Substitutions in a minibinder against an IPExxxVDY family protein

The target was an IPExxxVDY family protein from Bacillales.

Target sequence: MLNASEIYSSIDNFFNKFDMEKTIDSRCEHIDCYYIDSNKEKYIFACKVFENKHELFAEWELAQDQDIALYMQSELFPRNDIRWDIYYLLIYIGEDEFGIDEYYNIEKDRFCCKKYVIKARTEQECIDNFNFKLPLTSNFYQLDKLSNLITDEEFFQELRKKVTFNKDILSDKVLSDLFVHKNELIDRLKGD

Starting binder, the first reference: SSLNFSKRTARRLIRVFNDLTEAITGEPPPKSDAALRRMSKEELLDEAARSVDRFNAALARKLA

Computed backbone of the complex, before any changes:
């Protein structure tokens, strides 16, 4: 069974590959740490390790409310838009199984930040979940962000008025393709 | 006038089209991320339209 020190060694290595700096802030009394890009432009990943299921379900909200909402969003980054791009990673190293509906209620919670419950029975399982779920690596999260852009109806209505030609590039299908396949398209555009 | 959209929405769209345009032209985007963060909603809407038009023009030239 993993301990918190072992799992954070792997997590540190993961975020270092993306130039994300680990911060341990003594004012953050409930989260373990957070990772932020050096330019403070992309994301904040606030992390807490939970060793048992009861602790996770009883205490996850306190860390969110005190450290993320009241401190990080209100005091630490009050004028930086990155405060709206915080991901709270609930890292579970215990052996208890979760029903899908148990962690789904946490992950669907829309207060202040996006939540992910990360099962981490092994270091590799944790990293696999990071690769699948986090916006740094997952094409699904690029599509999810596009979906949020598309639902901002007034923005797209006004944008279509101002674009001078080929307005179809702003259709849901084309935008989804551009967002999902951006890196592949970049590679092909440079190679051609 | 009153604009009801998220500045983050506008900046995300601008970054996508700027990245794609830079891949075609090799030239850096005309506005830095810091400059985009300082823009008003009206400025961001105008910049978003310019980023789309720049991409469309760059793509059309590449395909010609």
């Amino acid at each position: 069974m993993l301990n918190a020190s072992e799992i954070y060694s792997s997590i540190d290595n993961f975020f270092n590959k993306f130039d994300m700096e680990k911060t341990i802030d003594s004012r953050c009394e409930h989260i373990d740490c957070y990772y932020i890009d050096s330019n403070k432009e992309k994301y904040i990943f606030a992390c807490k390790v939970f060793e048992n299921k009861h602790e996770l379900f009883a205490e996850w909200e306190l860390a969110q409310d005190q450290d993320i909402a009241l401190y990080m969003q209100s005091e630490l980054f009050p004028r930086n838009d990155i405060r709206w791009d915080i991901y709270y990673l609930l890292i579970y190293i215990g052996e208890d199984e979760f029903g899908i509906d148990e962690y789904y209620n946490i992950e669907k919670d829309r207060f202040c930040c996006k939540k992910y419950v990360i099962k981490a029975r092994t270091e590799q399982e944790c990293i696999d979940n990071f690769n699948f779920k986090l916006p740094l690596t997952s094409n699904f999260y690029q599509l999810d962000k596009l979906s949020n852009l598309i639902t901002d109806e007034e923005f797209f209505q006004e944008l279509r008025k101002k674009v001078t030609f080929n307005k179809d590039i702003l259709s849901d299908k084309v935008l989804s393709d551009l967002f999902v396949h951006k890196n592949e398209l970049i590679d092909r555009l440079k190679g051609d | 006038s009153s604009l009801n959209f998220s500045k983050r929405t506008a900046r995300r769209l601008i970054r996508v089209f700027n990245d794609l345009t830079e891949a075609i032209t090799g030239e850096p985007p005309p506005k830095s991320d810091a400059a985009l963060r300082r823009m008003s909603k009206e400025e961001l809407l105008d910049e978003a339209a310019r980023s789309v038009d720049r991409f469309n023009a760059a793509l059309a030239r590449k395909l010609a």

Nothing was measured: all structures and effects on binding described here were computed.

1. L3R/K62R left predicted binding unchanged, and the reference was kept. Near the end of binder helix 3, R62 preserved the lysine's backbone hydrogen bond to target L189 and added a salt bridge with D192. R3, in the opening loop, lost the leucine's faint contact with target E154, and the pose shifted.

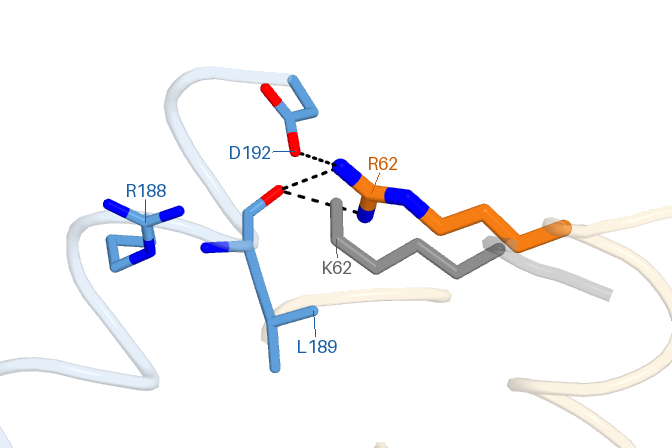
K62R beside target R188, L189 and D192, with the old side chain gray, the new one orange and target residues blue. The close-ups each come from a single predicted structure, whose polar contacts are dashed; only those that persist from model to model count as bonds in the text.

2. R15Q/N56Q was predicted to be neutral and was not retained. In helix 1, Q15 reached target R110, whereas the arginine had no stable partner. In helix 3, N56 had hydrogen-bonded to target N166 and the F165 backbone; the longer Q56 bonded to the N166 backbone instead and touched I169.

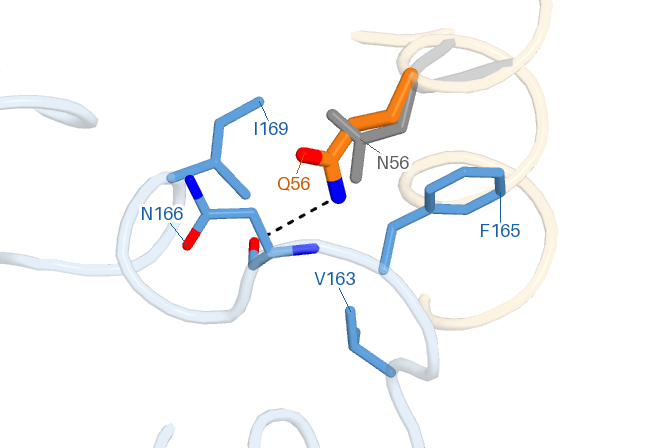
N56Q with target V163, F165, N166 and I169.

3. With A57E/K62R, predicted affinity was about the same, so the reference stood. E57 in helix 3 packed against target F165, which the alanine had only grazed, and R62 again paired with target D192. Neither mutant containing this salt bridge showed a net gain.

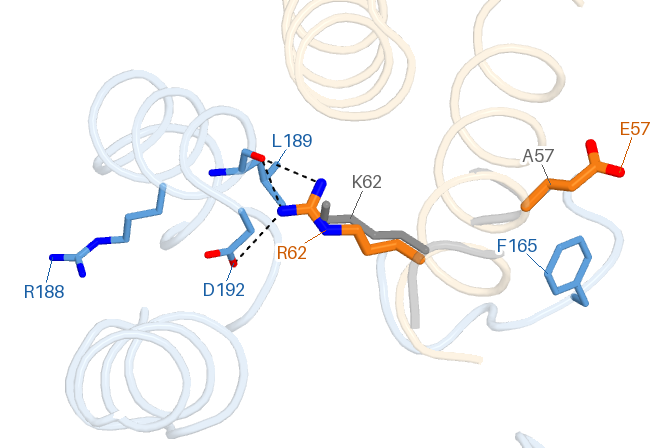
K62R and A57E with target F165, R188, L189 and D192.

4. A23V/L45S was predicted to be strongly deleterious and was discarded. No reliable pose emerged. In the reference, A23 of helix 1 lay against target I186 and K190, while L45 of helix 3 covered target F155, E158, L159 and K162. A small polar serine would probably leave that surface uncovered, although crowding by valine could also have contributed.

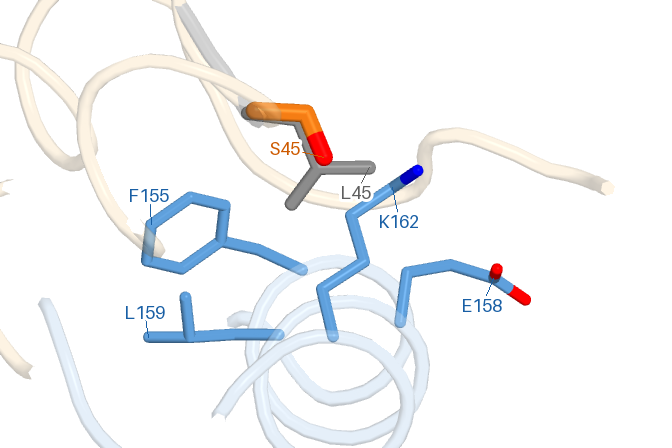
L45S placed on the reference pose, with target F155, E158, L159 and K162.

5. I24A raised predicted affinity, and this mutant became the reference. Both side chains packed against target L189 from helix 1, and binder F17 lost its contact with target L170. The contacts did not explain the gain, though alanine's small size and preference for helices may have suited the site.

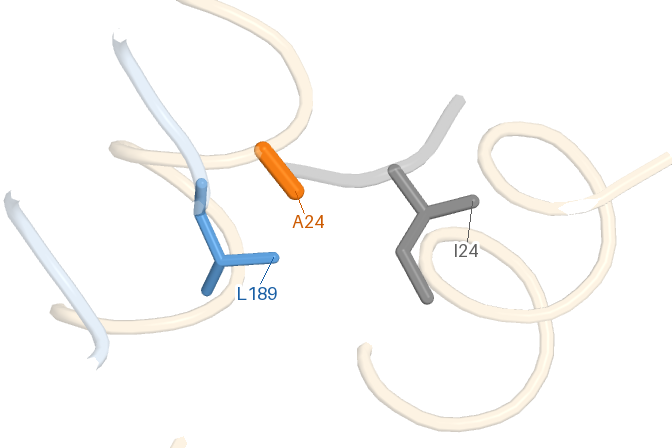
I24A beside target L189.

6. N56Q alone was expected to hurt and was not kept. Glutamine again traded the asparagine's hydrogen bonds for one to the backbone of target N166. Extra contacts with the target, including I169, did not compensate. The shorter amide apparently fitted this loop better; in mutant 2, R15Q or the different background may have masked the cost.

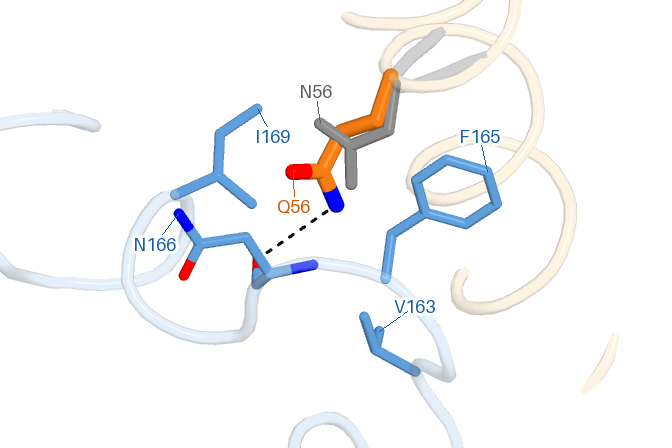
N56Q against the target loop at V163, F165 and N166, with I169.

7. Predicted binding was reduced by R12Q/V52I, leaving the reference in place. Residue 12 in helix 1 was marginal to the interface in either form. In helix 3, I52 kept contact with target V163 but exchanged L170 for L159, and binder T9 and A48 lost target F155. The larger side chain may have disturbed nearby packing, but it was not tested alone.

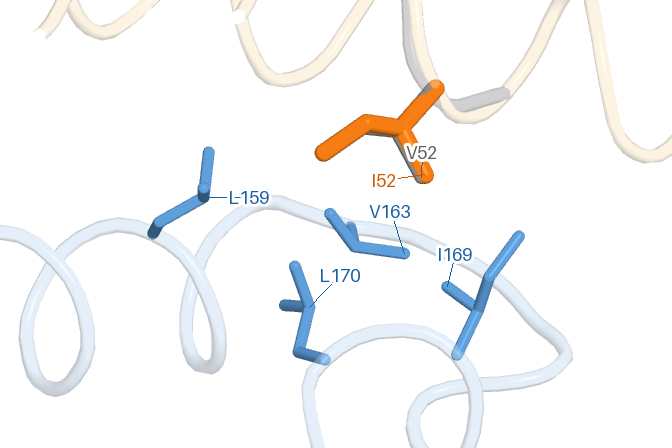
V52I among target L159, V163, I169 and L170.

8. For L20E, predicted affinity was far lower, and the mutant was dropped. The model found no dependable pose. L20 in helix 1 had rested on target L185 and L189, so the likely cause was the cost of burying a carboxylate against nonpolar side chains.

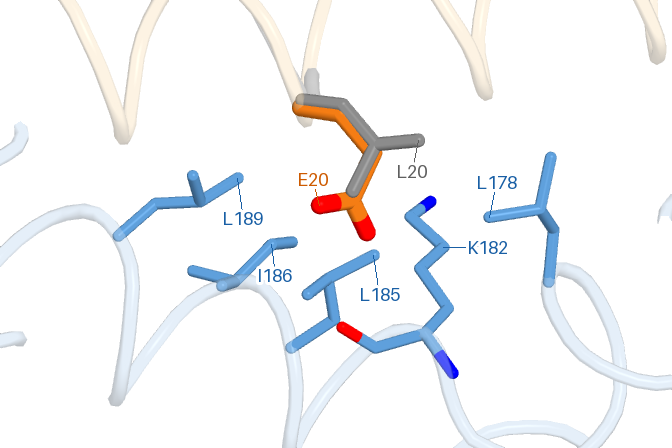
L20E placed on the reference pose, with target L178, K182, L185, I186 and L189.

9. V16T/F17K was expected to hurt severely and was set aside. The complex could not be modelled with confidence. In helix 1, V16 had contacted target F179 and K182, and F17 had nestled among target I169, L175 and L178. Both substitutions brought polar groups to a largely hydrophobic surface, and their effects could not be separated.

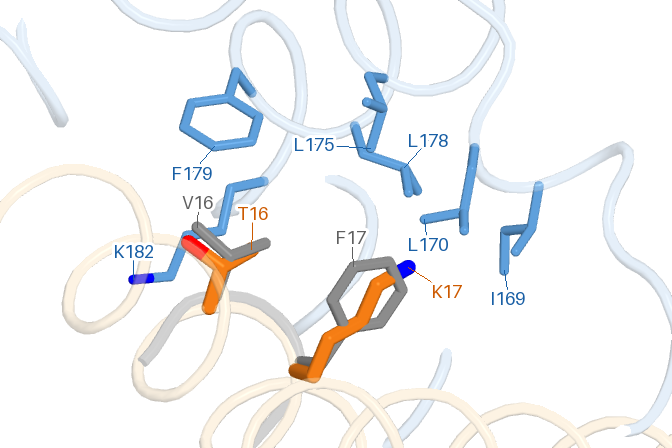
V16T and F17K placed on the reference pose, with target I169, L170, L175, L178, F179 and K182.

10. V16F/D53N made little difference to predicted binding and was not adopted. F16 added target L178 to the valine's contacts, while binder T9 and L13 lost target F155 and L159, respectively. In helix 3, N53 preserved the aspartate's hydrogen bonds to target T164, suggesting that these did not require a charge.

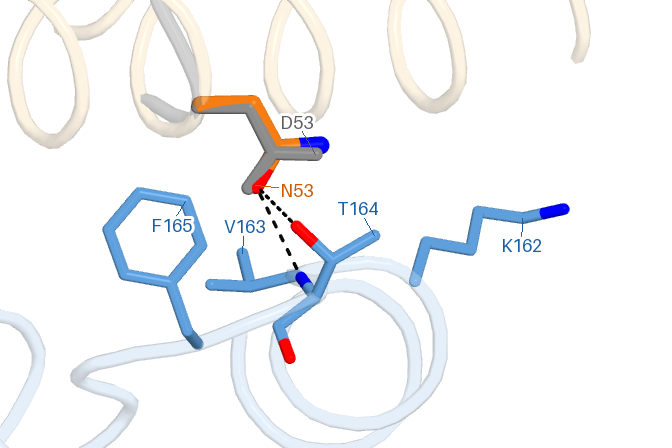
D53N with target K162, V163, T164 and F165.

11. S2R/A24I lowered predicted affinity, so the reference remained. R2 in the opening loop lost the serine's slight contact with target E154. I24 packed on target L189, as alanine had, and binder F17 regained target L170. The outcome agreed with the preference for alanine in mutant 5, though S2R may have shared the cost.

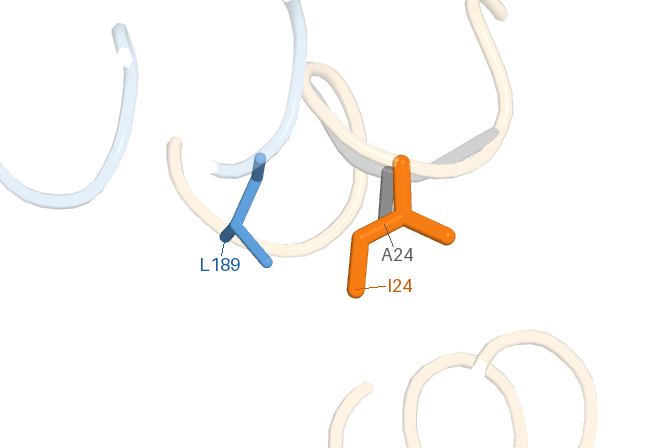
A24I beside target L189.

12. V16L/R37L was predicted to be beneficial and became the reference. L16 reached target L178 while retaining F179 and K182. In helix 2, R37 had lacked a stable partner, whereas L37 packed against target A69, Q73, W84, F111 and C112. Broader hydrophobic contact plausibly explained the gain, but neither substitution was isolated, and F16 had also reached L178 in a neutral mutant.

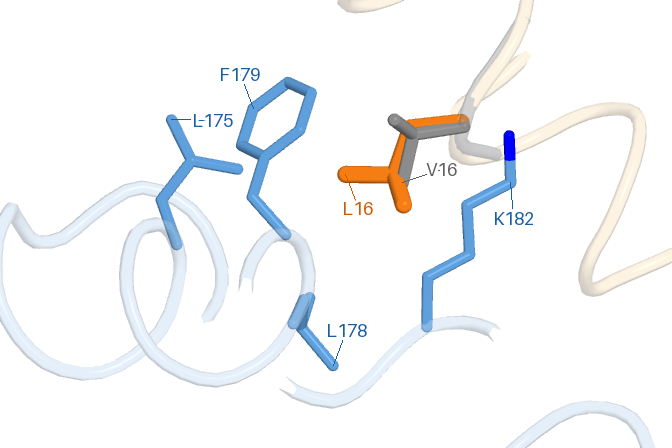
V16L with target L175, L178, F179 and K182.

13. Predicted affinity was lower with L13F/N56Q, which was not carried forward. F13 in helix 1 kept the leucine's contacts with target F155, F156, L159 and L175 and added L170. Q56 rearranged its hydrogen bonding as before, and binder L37 lost target A69 and C112. Because N56Q alone had been unfavorable, the phenylalanine's own effect remained uncertain.

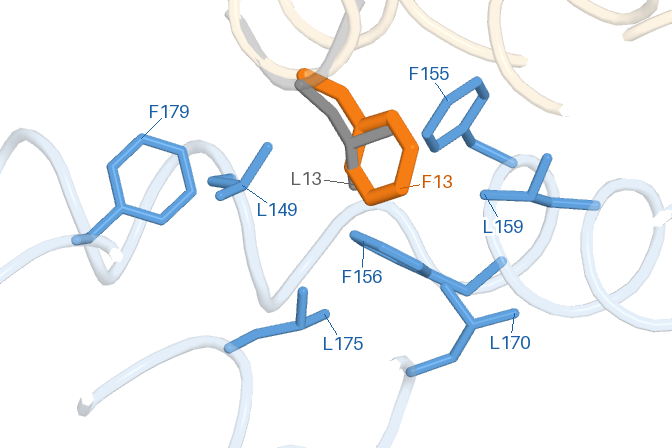
L13F among target L149, F155, F156, L159, L170, L175 and F179.

14. F17L/A24E sharply reduced predicted binding and was discarded. F17 had packed against target I169, L170, L175 and L178, but leucine merely brushed I169 and L178, and binder L13 lost most of its packing. Leucine was probably too small for this pocket. E24 also placed a charge against target L189, which may have added to the loss.

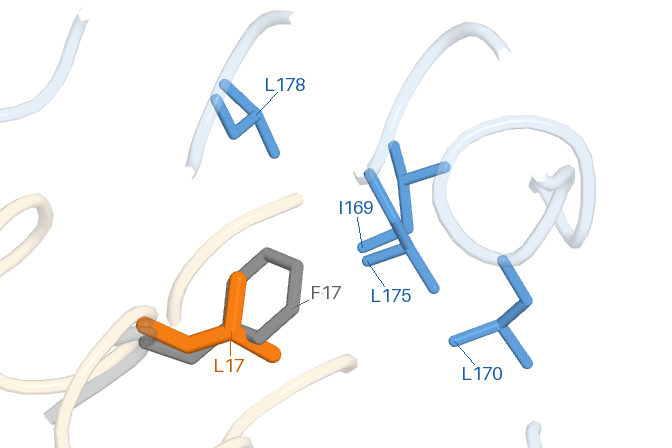
F17L with target I169, L170, L175 and L178.

15. K7R was predicted to be neutral, and the reference was unchanged. Early in helix 1, the lysine had no lasting contact and the arginine only skimmed target F111, as might be expected for a conservative substitution at the edge of the interface.

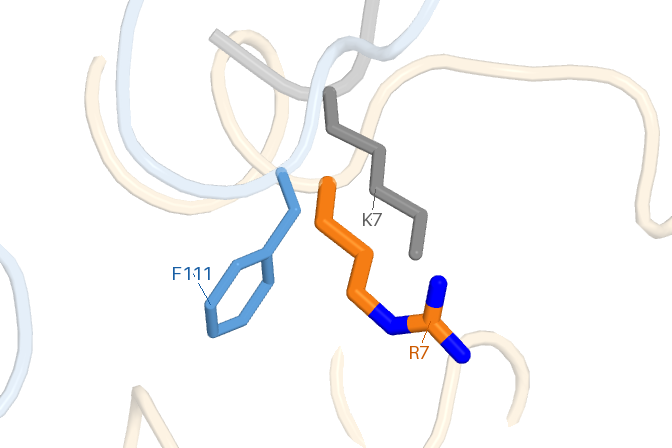
K7R near target F111.

16. Predicted binding was improved by R8W/L13V, the next reference. In helix 1, W8 retained a hydrogen bond to the backbone of target W84 but moved its packing from W84 to N148 and L149. V13 kept target F155 and F156 while giving up L159 and L175. The indole, which combines a hydrogen-bond donor with a broad nonpolar face, may have suited this site, but the gain belonged to the pair.

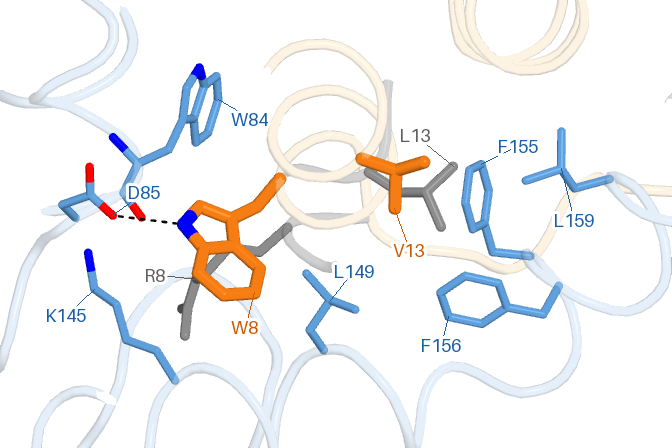
R8W and L13V with target W84, D85, K145, L149, F155, F156 and L159.

17. D19E/D33P had no clear effect on predicted affinity and was not retained. E19 in helix 1 maintained the salt bridge with target K182 but approached the like-charged D81. In helix 2, P33 touched target R83, where the aspartate had made no steady contact.

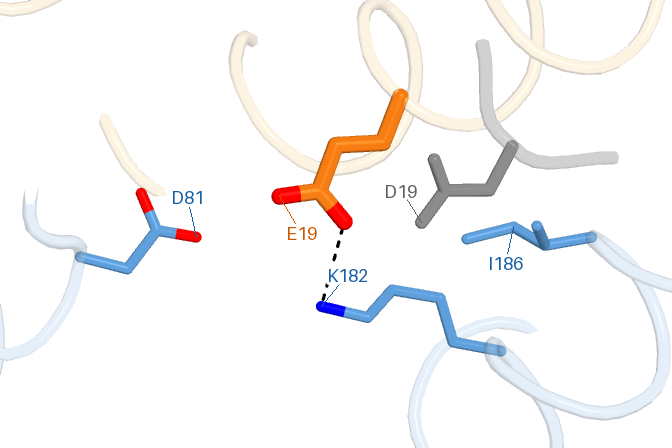
D19E with target D81, K182 and I186.

The best design was mutant 16, which carried R8W/L13V/V16L/I24A/R37L and had a much higher predicted affinity than the starting binder.

Final sequence: SSLNFSKWTARRVIRLFNDLTEAATGEPPPKSDAALLRMSKEELLDEAARSVDRFNAALARKLA

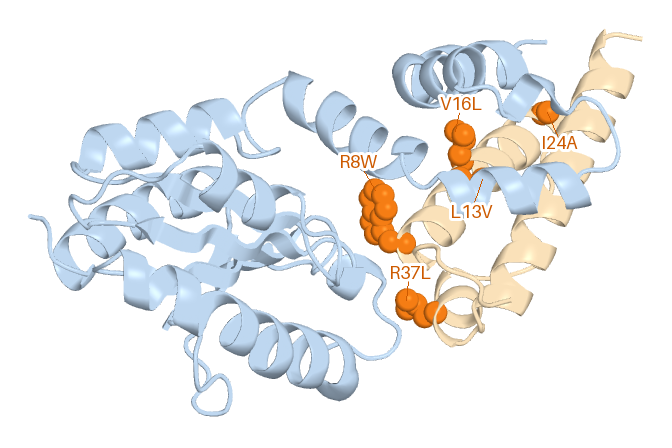
The final complex, with the target pale blue, the binder pale orange and side chains that differ from the start shown as orange spheres.

Overall, the predictions favored a hydrophobic face on binder helix 1: a large aromatic residue at 17 for target I169, L170, L175 and L178, leucine at 20 for target L185 and L189, and a small alanine at 24 beside L189. Binder L45 on helix 3, covering target F155 and L159, also appeared worth keeping. The pairs L16/L37 and W8/V13 were favored as well, although L37 ultimately packed only on target W84.

Among polar contacts, the predictions favored asparagine at binder position 56 for the target's F165 and N166. Position 53 bonded to target T164 as either aspartate or asparagine, and position 19 paired with target K182 as either acid. They disfavored charge at 20 and longer side chains at 24 and 56, as well as mutants that made 17 smaller or charged, or 45 small and polar. Additional contacts at the periphery were not by themselves enough to improve predicted binding.